Client: The target is the bacterial Ig-like domain-containing protein from Aliicoccus persicus: MIKIIVLLLLATGVYGNDTDEGGEVNIEDDVVEDIDVDNEYIEVELEESVVGTDAEGITFTVINNHESSNLQGGAPYTLEYYDGEQWEDITPFDVFVMIAYIIEPGGSHEFTHIIRGEGEASLAPGDYRIIKIFSIADENGESESVEVIVPFEVVTE

The starting design is a 67-residue minibinder: QKIKVSLDEEQLKALDKKLPEKKPKGGNELEYLRDFLSRQLGDDYSDEEIDEMAEQLENQIEEYRKQ

A model of the two together, with the target as the first chain:
């Protein structure tokens, strides 16, 4: 009973010819492909990467997959707009409160950051990104920066 | 358990410049600080927690002004 592995799938010649160019390989491109995180333990999810000009904020979830280290963040973030040549800092705050967010090992937190300044009615269409810095202890117990970049697009409807 | 929010002296100076000028003390300033905190912290905190933080910032600004 312990040894017969059914090799029926060896007749998967079916598989060879059809996978070409078909490219159903590229399924639900997800948040991960739009997001840049410079730490292997930290994952970020963004379900809505395209928003309208009336959007007020961007919501993303930060996930700490580290086995033992806390991920620490705060209120600060940077918002940038691409003007066709350079990323322009359009962060809607110039003062951030000093408050700590601790994301424990295996934990997560959902951040919502506003993307419009005080009194602005709408956003210019185009390419945007949020940049948020966290810290986590490395193998020596030293603080290591973690940069999270969350791109999104603003479109007219 | 107790919510704690703070600004350093340079941040207090910058925020003080943005507060409404010719208003009675506590009135429009507290509303401004609540709005500032709600916009910055989103849904992470309840309305009561935001109110408490706004009062803490108001007190810190008052202490800064005494210097």
């Amino acid at each position: 009973m312990i040894k017969i592995i059914v090799l029926l799938l060896l007749a998967t010649g079916v598989y060879g010819n059809d996978t070409d160019e078909g490219g159903e390989v590229n399924i639900e491109d997800d948040v991960v492909e739009d997001i840049d995180v410079d730490n292997e333990y930290i994952e970020v999810e963004l379900e809505e990467s395209v928003v309208g000009t009336d959007a007020e904020g961007i919501t993303f979830t930060v996930i700490n997959n580290h086995e033992s280290s806390n991920l620490q963040g705060g209120a600060p973030y940077t918002l940038e707009y691409y003007d066709g040549e350079q990323w322009e800092d359009i962060t809607p705050f110039d003062v951030f409160v000093m408050i700590a967010y601790i994301i424990e090992p295996g934990g997560s937190h959902e951040f919502t950051h506003i993307i419009r300044g005080e009194g602005e009615a709408s956003l210019a269409p185009g390419d945007y990104r949020i940049i948020k810095i966290f810290s986590i202890a490395d193998e020596n117990g030293e603080s290591e920066s973690v940069e999270v970049i969350v791109p999104f697009e603003v479109v007219t409807e | 358990q107790k919510i704690k929010v703070s600004l350093d002296e340079e941040q207090l100076k910058a925020l003080d410049k943005k507060l409404p000028e010719k208003k009675p003390k506590g009135g429009n300033e507290l509303e401004y600080l609540r709005d500032f905190l709600s916009r910055q912290l989103g849904d992470d905190y309840s309305d009561e927690e935001i109110d408490e933080m706004a009062e803490q910032l108001e007190n810190q600004i008052e202490e800064y002004r005494k210097q």

All structures and effects on binding here come from computation, not experiment.

What is the expected binding outcome of L15I with R39M?

Consultant: Diminished binding is predicted. In the binder's first helix, Leu15 grazes target Val95, and isoleucine loses that touch. In the second helix, Met39 lies against target Phe93 and Ile114 as arginine does, but without the charge. Binder Leu7 also leaves target Val95, and binder Gln40 leaves target Ala75. The starting design remains the template, our best so far.

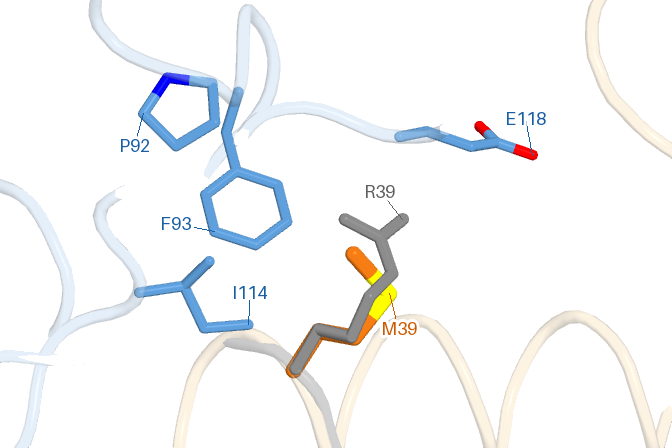
R39M beside target Pro92, Phe93, Ile114 and Glu118, with the old side chain gray, the new one orange and target residues blue. Each close-up shows one of several predicted models, with close polar atoms joined by dashes; the text counts only contacts that most of the models share.

Client: Does L15A with Y45R strengthen or weaken the complex?

Consultant: It is predicted to weaken it. Ala15 has no steady contact, and binder Leu7 and Phe36 both lose target Val95. In the loop after helix 2, Arg45 trades tyrosine's contact with target Ile99 for a hydrogen bond to target Tyr101, while binder Asp44 loses its own bond there. The thinner hydrophobic cover may explain the decline.

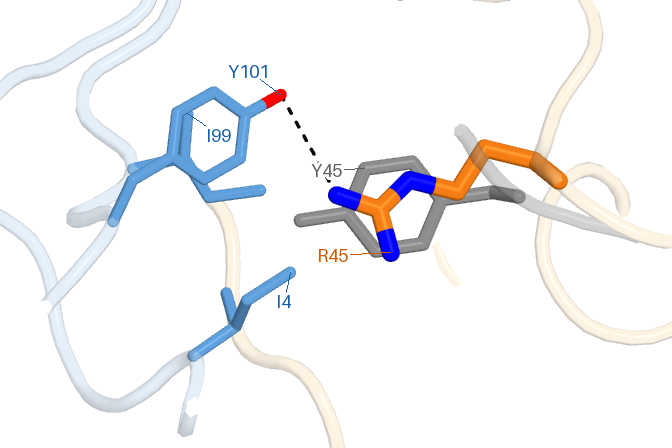
Y45R near target Ile4, Ile99 and Tyr101, with the old binder laid onto the new pose.

Client: Does L7K with Q40S cost us anything in binding?

Consultant: Yes, a large loss is predicted, and the variant cannot be placed reliably. In the template, Leu7 of the N-terminal loop covers target Val95 and Val97, a poor setting for a charge. Gln40 in helix 2 rests against target Ala75, Phe93 and Phe96 and hydrogen-bonds to the backbone of Val95 and Val97. Serine is probably too short for that.

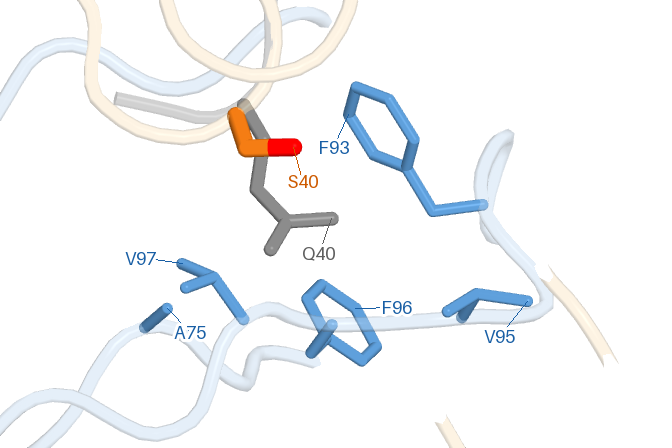
Q40S with target Ala75, Phe93, Val95, Phe96 and Val97.

Client: What should we expect from Y32H, R39Q and L41E together?

Consultant: Much weaker binding is predicted, with no trustworthy pose. In the template's helix 2, Tyr32 brushes target Glu118 and Arg39 lies along target Phe93 and Ile114. Just past the helix, Leu41 meets target Val97. Glutamate would put a charge against that nonpolar side chain, a plausible penalty, though any of these substitutions could contribute.

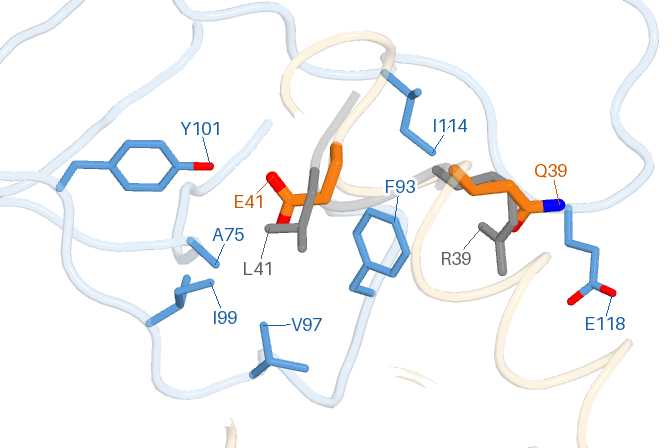
L41E and R39Q near target Phe93, Val97, Ile99 and Ile114, with the variant laid onto the earlier design's pose.

Client: Is the complex stronger or weaker with R39K and Y45F?

Consultant: Weaker, by prediction, although both substitutions are conservative. Lys39 keeps target Phe93 and Ile114, and Phe45 keeps target Ile99. The visible loss lies elsewhere, in the backbone hydrogen bond between binder Ser6 and target Met98. The contacts do not show which substitution is responsible.

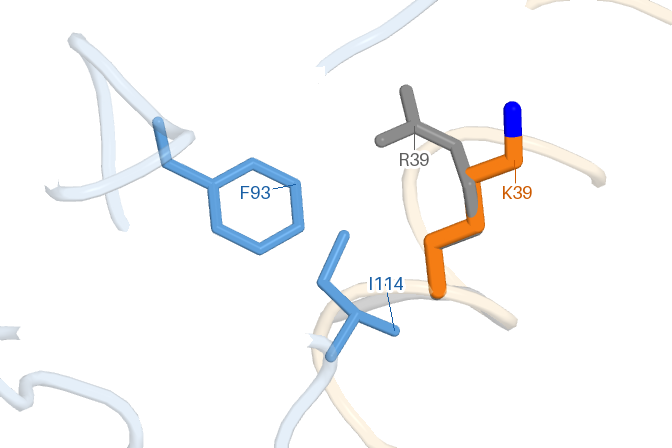
R39K with target Phe93 and Ile114, the old binder laid onto the new pose.

Client: Do we give up any binding with L7V and Q40N?

Consultant: Yes, a great deal in the prediction, and the pose is again uncertain. Each side chain keeps its character but loses a carbon. Valine may fall short of target Val95 and Val97, and asparagine's amide may miss their backbone. Reach seems to matter at one or both of these binder positions.

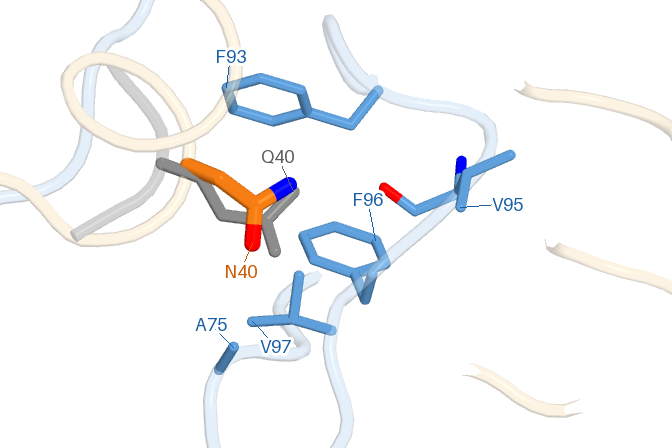
Q40N near target Ala75, Phe93 and Val95 to Val97, with the variant laid onto the earlier design's pose.

Client: What is the likely outcome of A14K with G42K?

Consultant: Improved binding is predicted. In helix 1, Ala14 only skims target Val95, whereas lysine settles against it. Gly42, in the loop after helix 2, has no lasting contact, but lysine reaches target Thr112 and Ile114. Binder Arg39 also gains target Glu118. Lysine's long hydrocarbon stem can cover nonpolar surface, and its charge may suit this acidic target. This variant becomes the template.

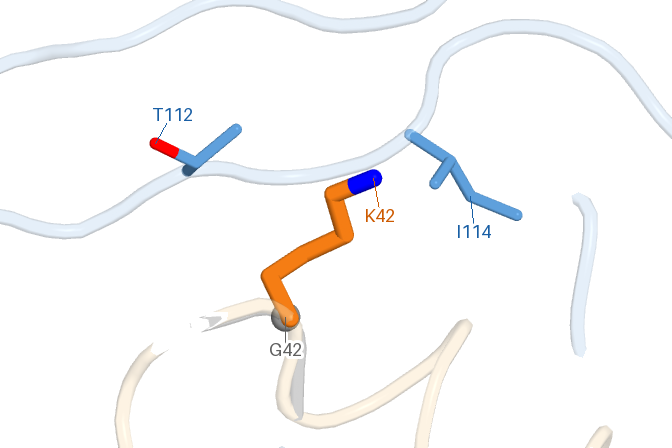
G42K with target Thr112 and Ile114.

Client: Does L15M with L57I strengthen or weaken the complex?

Consultant: It strengthens it in the prediction. Met15 makes firm contact with target Val95, which leucine only grazes. In helix 3, Ile57 stays as marginal to target Val97 as leucine, and binder Arg39 loses target Glu118. Methionine's flexible reach is the likelier explanation, consistent with isoleucine and alanine missing Val95. Both substitutions join the template.

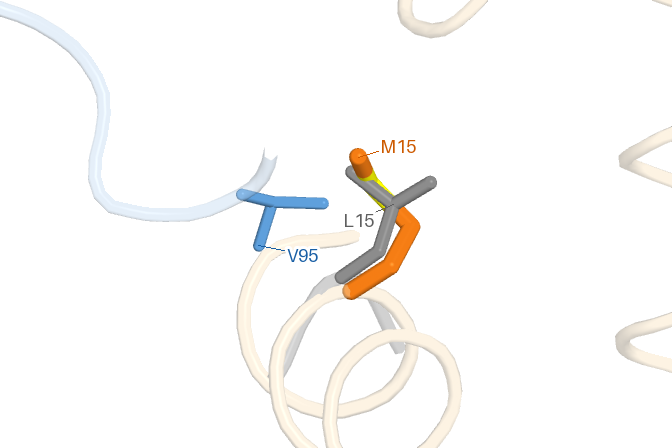
L15M with target Val95.

Client: Is there a binding cost to D8P with Y45F?

Consultant: Yes, binding is predicted to fall. In the N-terminal loop, Pro8 sits more closely against target Met98 than aspartate does, and Phe45 retains target Ile99. Those contacts do not explain the loss. Proline's constraint on the backbone or the missing tyrosine hydroxyl could be involved.

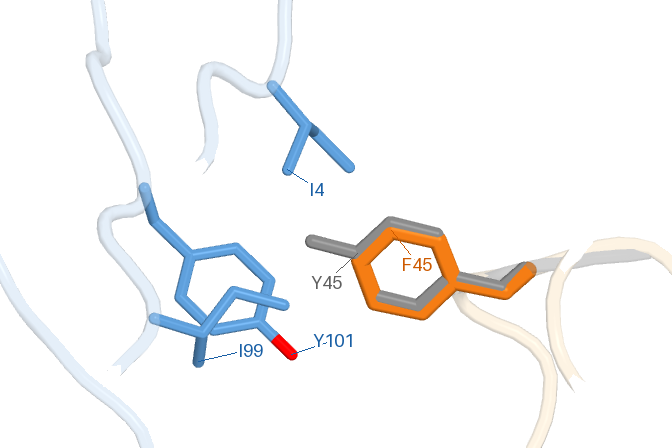
Y45F near target Ile4, Ile99 and Tyr101, with the old binder laid onto the new pose.

Client: What do you expect from S6W, Q11S and K18Y?

Consultant: The predicted outcome is improved binding. Trp6 keeps the loop's backbone hydrogen bond to target Met98 and adds side-chain contact with it. In helix 1, Ser11 gives up glutamine's hold on target Val95 and its bond to the Phe96 backbone, while Tyr18 forfeits the salt bridge to target Asp94.

Elsewhere, binder Ile3 and Leu41 gain target Ile99, and binder Leu37 gains target Val97, though binder Leu7 and Lys42 lose target Val95 and Ile114, respectively. The new hydrophobic contacts may outweigh the losses. All three substitutions enter the template.

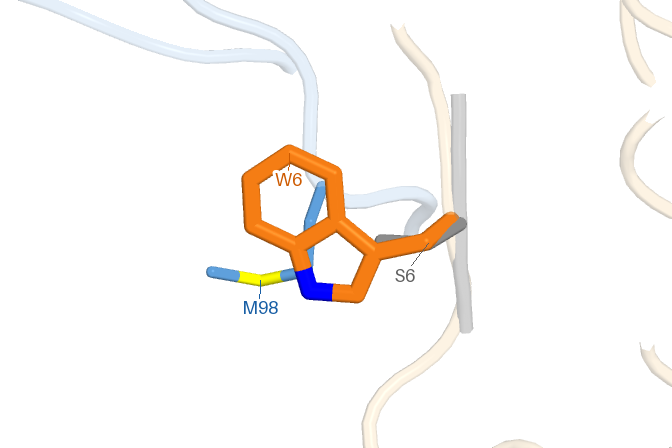
S6W with target Met98.

Client: Does W6S with E9P make the complex stronger or weaker?

Consultant: Weaker, as modelled. Ser6 keeps the backbone bond to target Met98 but loses the side-chain contact. Binder Ile3 leaves target Ile99, while binder Lys42 regains target Ile114. Neither Glu9 nor Pro9 holds the target, though proline might alter the start of helix 1.

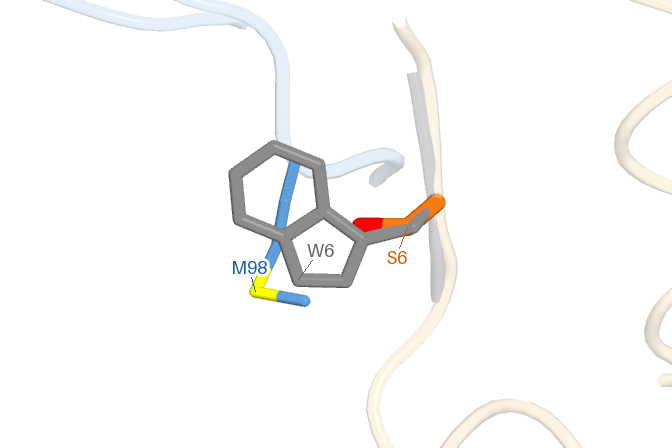
W6S with target Met98.

Client: Does K4R with W6S cost us anything?

Consultant: No, predicted binding holds about level. In the N-terminal loop, arginine at 4 skims target Met98 and Ile99 just as lysine does, and Ser6 preserves the backbone bond. Tryptophan's extra contact therefore looks dispensable, which shifts suspicion for the previous loss toward Pro9. The template stays.

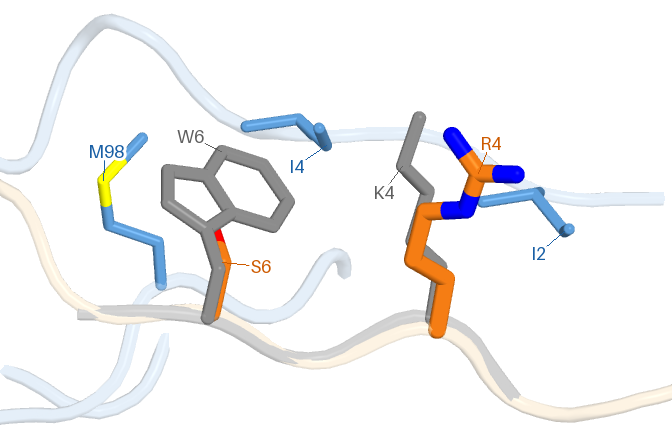
W6S and K4R near target Ile2, Ile4 and Met98, with the old binder laid onto the new pose.

Client: What is the expected outcome of S11K with Y45F?

Consultant: Greatly diminished binding is expected. Lys11 meets target Val95 more fully than serine, and binder Lys14 and Lys42 gain target Asp94 and Ile114, respectively. However, Tyr45 in this template contacts both target Ile99 and Tyr101, and phenylalanine keeps only Ile99. That hardly explains so large a drop. Still, every variant with Y45F has fared worse, always alongside another substitution.

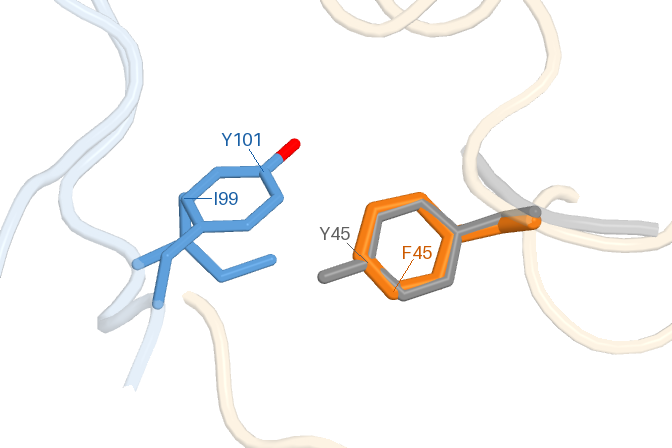
Y45F with target Ile99 and Tyr101.

Client: Do Y18K and K23V strengthen or weaken the complex?

Consultant: They are predicted to strengthen it. Tyr18 has no steady partner, whereas lysine restores the salt bridge to target Asp94. Position 23, in the loop after helix 1, makes no lasting contact with either side chain. The charge pair is the likelier cause, suggesting that the earlier gain came despite K18Y. This variant is the new template.

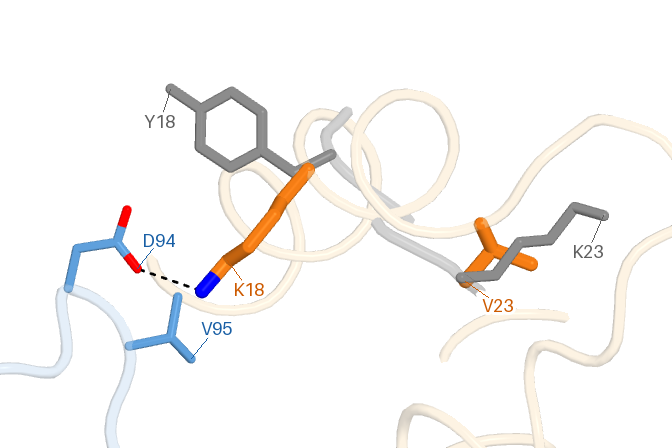
Y18K and K23V with target Asp94 and Val95.

Client: Do we lose any binding with I3P, D8P and E21K?

Consultant: Yes, the prediction shows a loss. Pro3 loosens isoleucine's hold on target Ile99, Pro8 again rests against target Met98, and position 21 in helix 1 stays out of contact. Binder Val5, Ser11 and Lys42 gain contacts, but binder Lys22 loses a salt bridge to target Glu118. That loss, or a loop stiffened by prolines, may outweigh the gains.

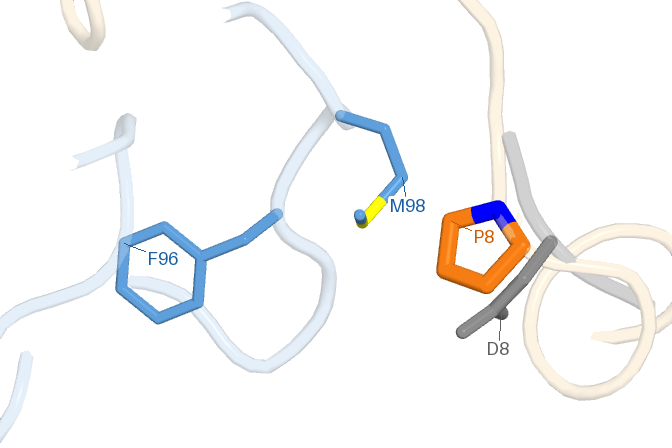
D8P with target Phe96 and Met98.

Client: What is the likely result of K14M with L41V?

Consultant: The predicted result is far weaker binding. Met14 keeps target Val95 and also touches Asp94, though without a positive charge to offer it. Leu41 sits against target Ile99, while the shorter valine only brushes Ile99 and Tyr101. Next door, binder Gln40 loses target Ala75 and binder Lys42 loses target Thr112. Valine may unsettle this whole stretch, but its effect is not isolated.

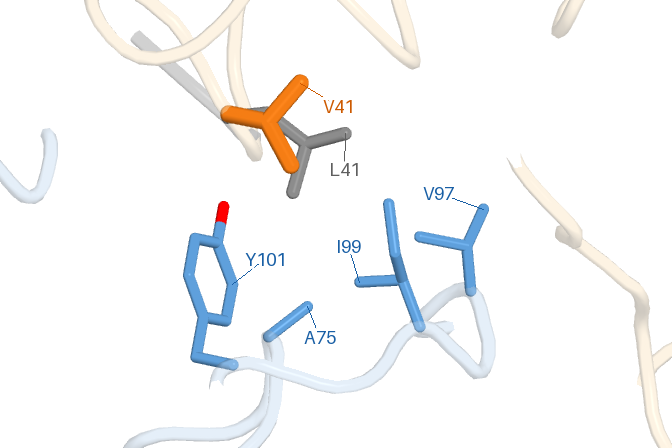
L41V with target Ala75, Val97, Ile99 and Tyr101.

Client: Does W6S with K17E strengthen or weaken the complex?

Consultant: Neither, as predicted binding is about unchanged. Ser6 again gives up side-chain contact with target Met98 while keeping the backbone bond, which seems the more important feature. Position 17 in helix 1 has no steady contact with either charge. The template keeps Trp6 and Lys17.

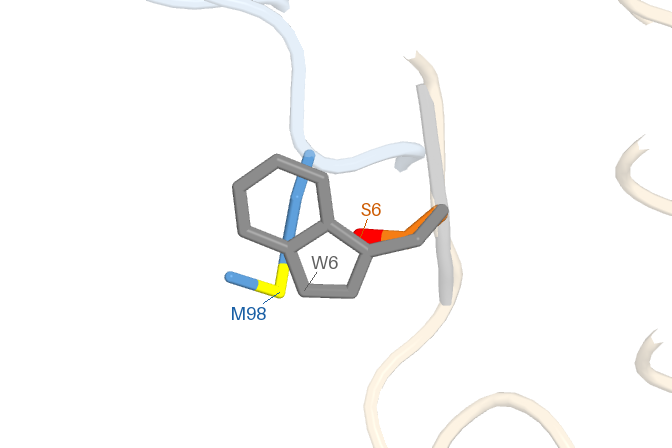
W6S with target Met98.

Client: Which design is best overall?

Consultant: The template carrying S6W, Q11S, A14K, L15M, K23V, G42K and L57I, with Lys18 restored. It is predicted to bind far better than the starting design, and its modelled interface is confident.

Its sequence is: QKIKVWLDEESLKKMDKKLPEKVPKGGNELEYLRDFLSRQLKDDYSDEEIDEMAEQIENQIEEYRKQ

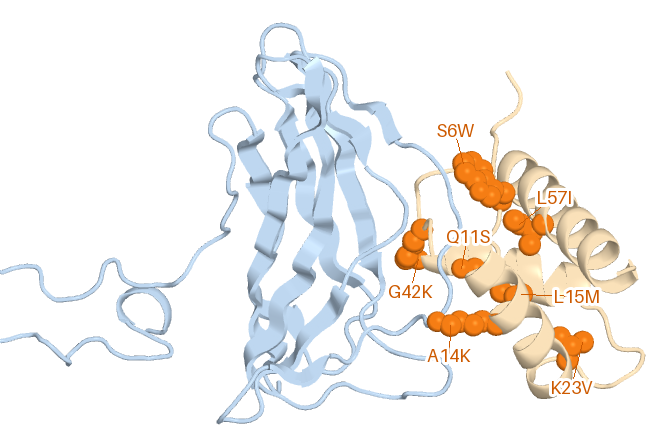
The whole final complex, with the target pale blue, the binder pale orange and side chains that differ from the start as orange spheres.

Client: What does this target want from a binder?

Consultant: The predictions favor broad cover of the target's hydrophobic loop from Phe93 to Ile99. On the binder, Val5, Leu7, Phe36 and Leu37 meet target Val97, while Ile3, Leu41 and Tyr45 meet target Ile99. Long side chains, Lys14 and Met15, join Phe36 on target Val95. Binder Gln40 appears central, reaching the loop's backbone with its amide. Position 6 supplies a backbone bond to target Met98 with either serine or tryptophan.

Around that core, the predictions favor complementary polar groups. Binder Lys18 pairs with target Asp94, and binder Lys22 and Arg39 pair with target Glu118, the arginine also covering Phe93 and Ile114. Binder Lys42 reaches target Thr112, and binder Asp44 hydrogen-bonds to target Tyr101 and His109.

They disfavor shortening or charging binder Leu7 and Leu41, shortening Gln40, replacing Arg39 or Tyr45, and adding prolines near the N-terminus. These substitutions all come in combinations, so each individual warning is an inference.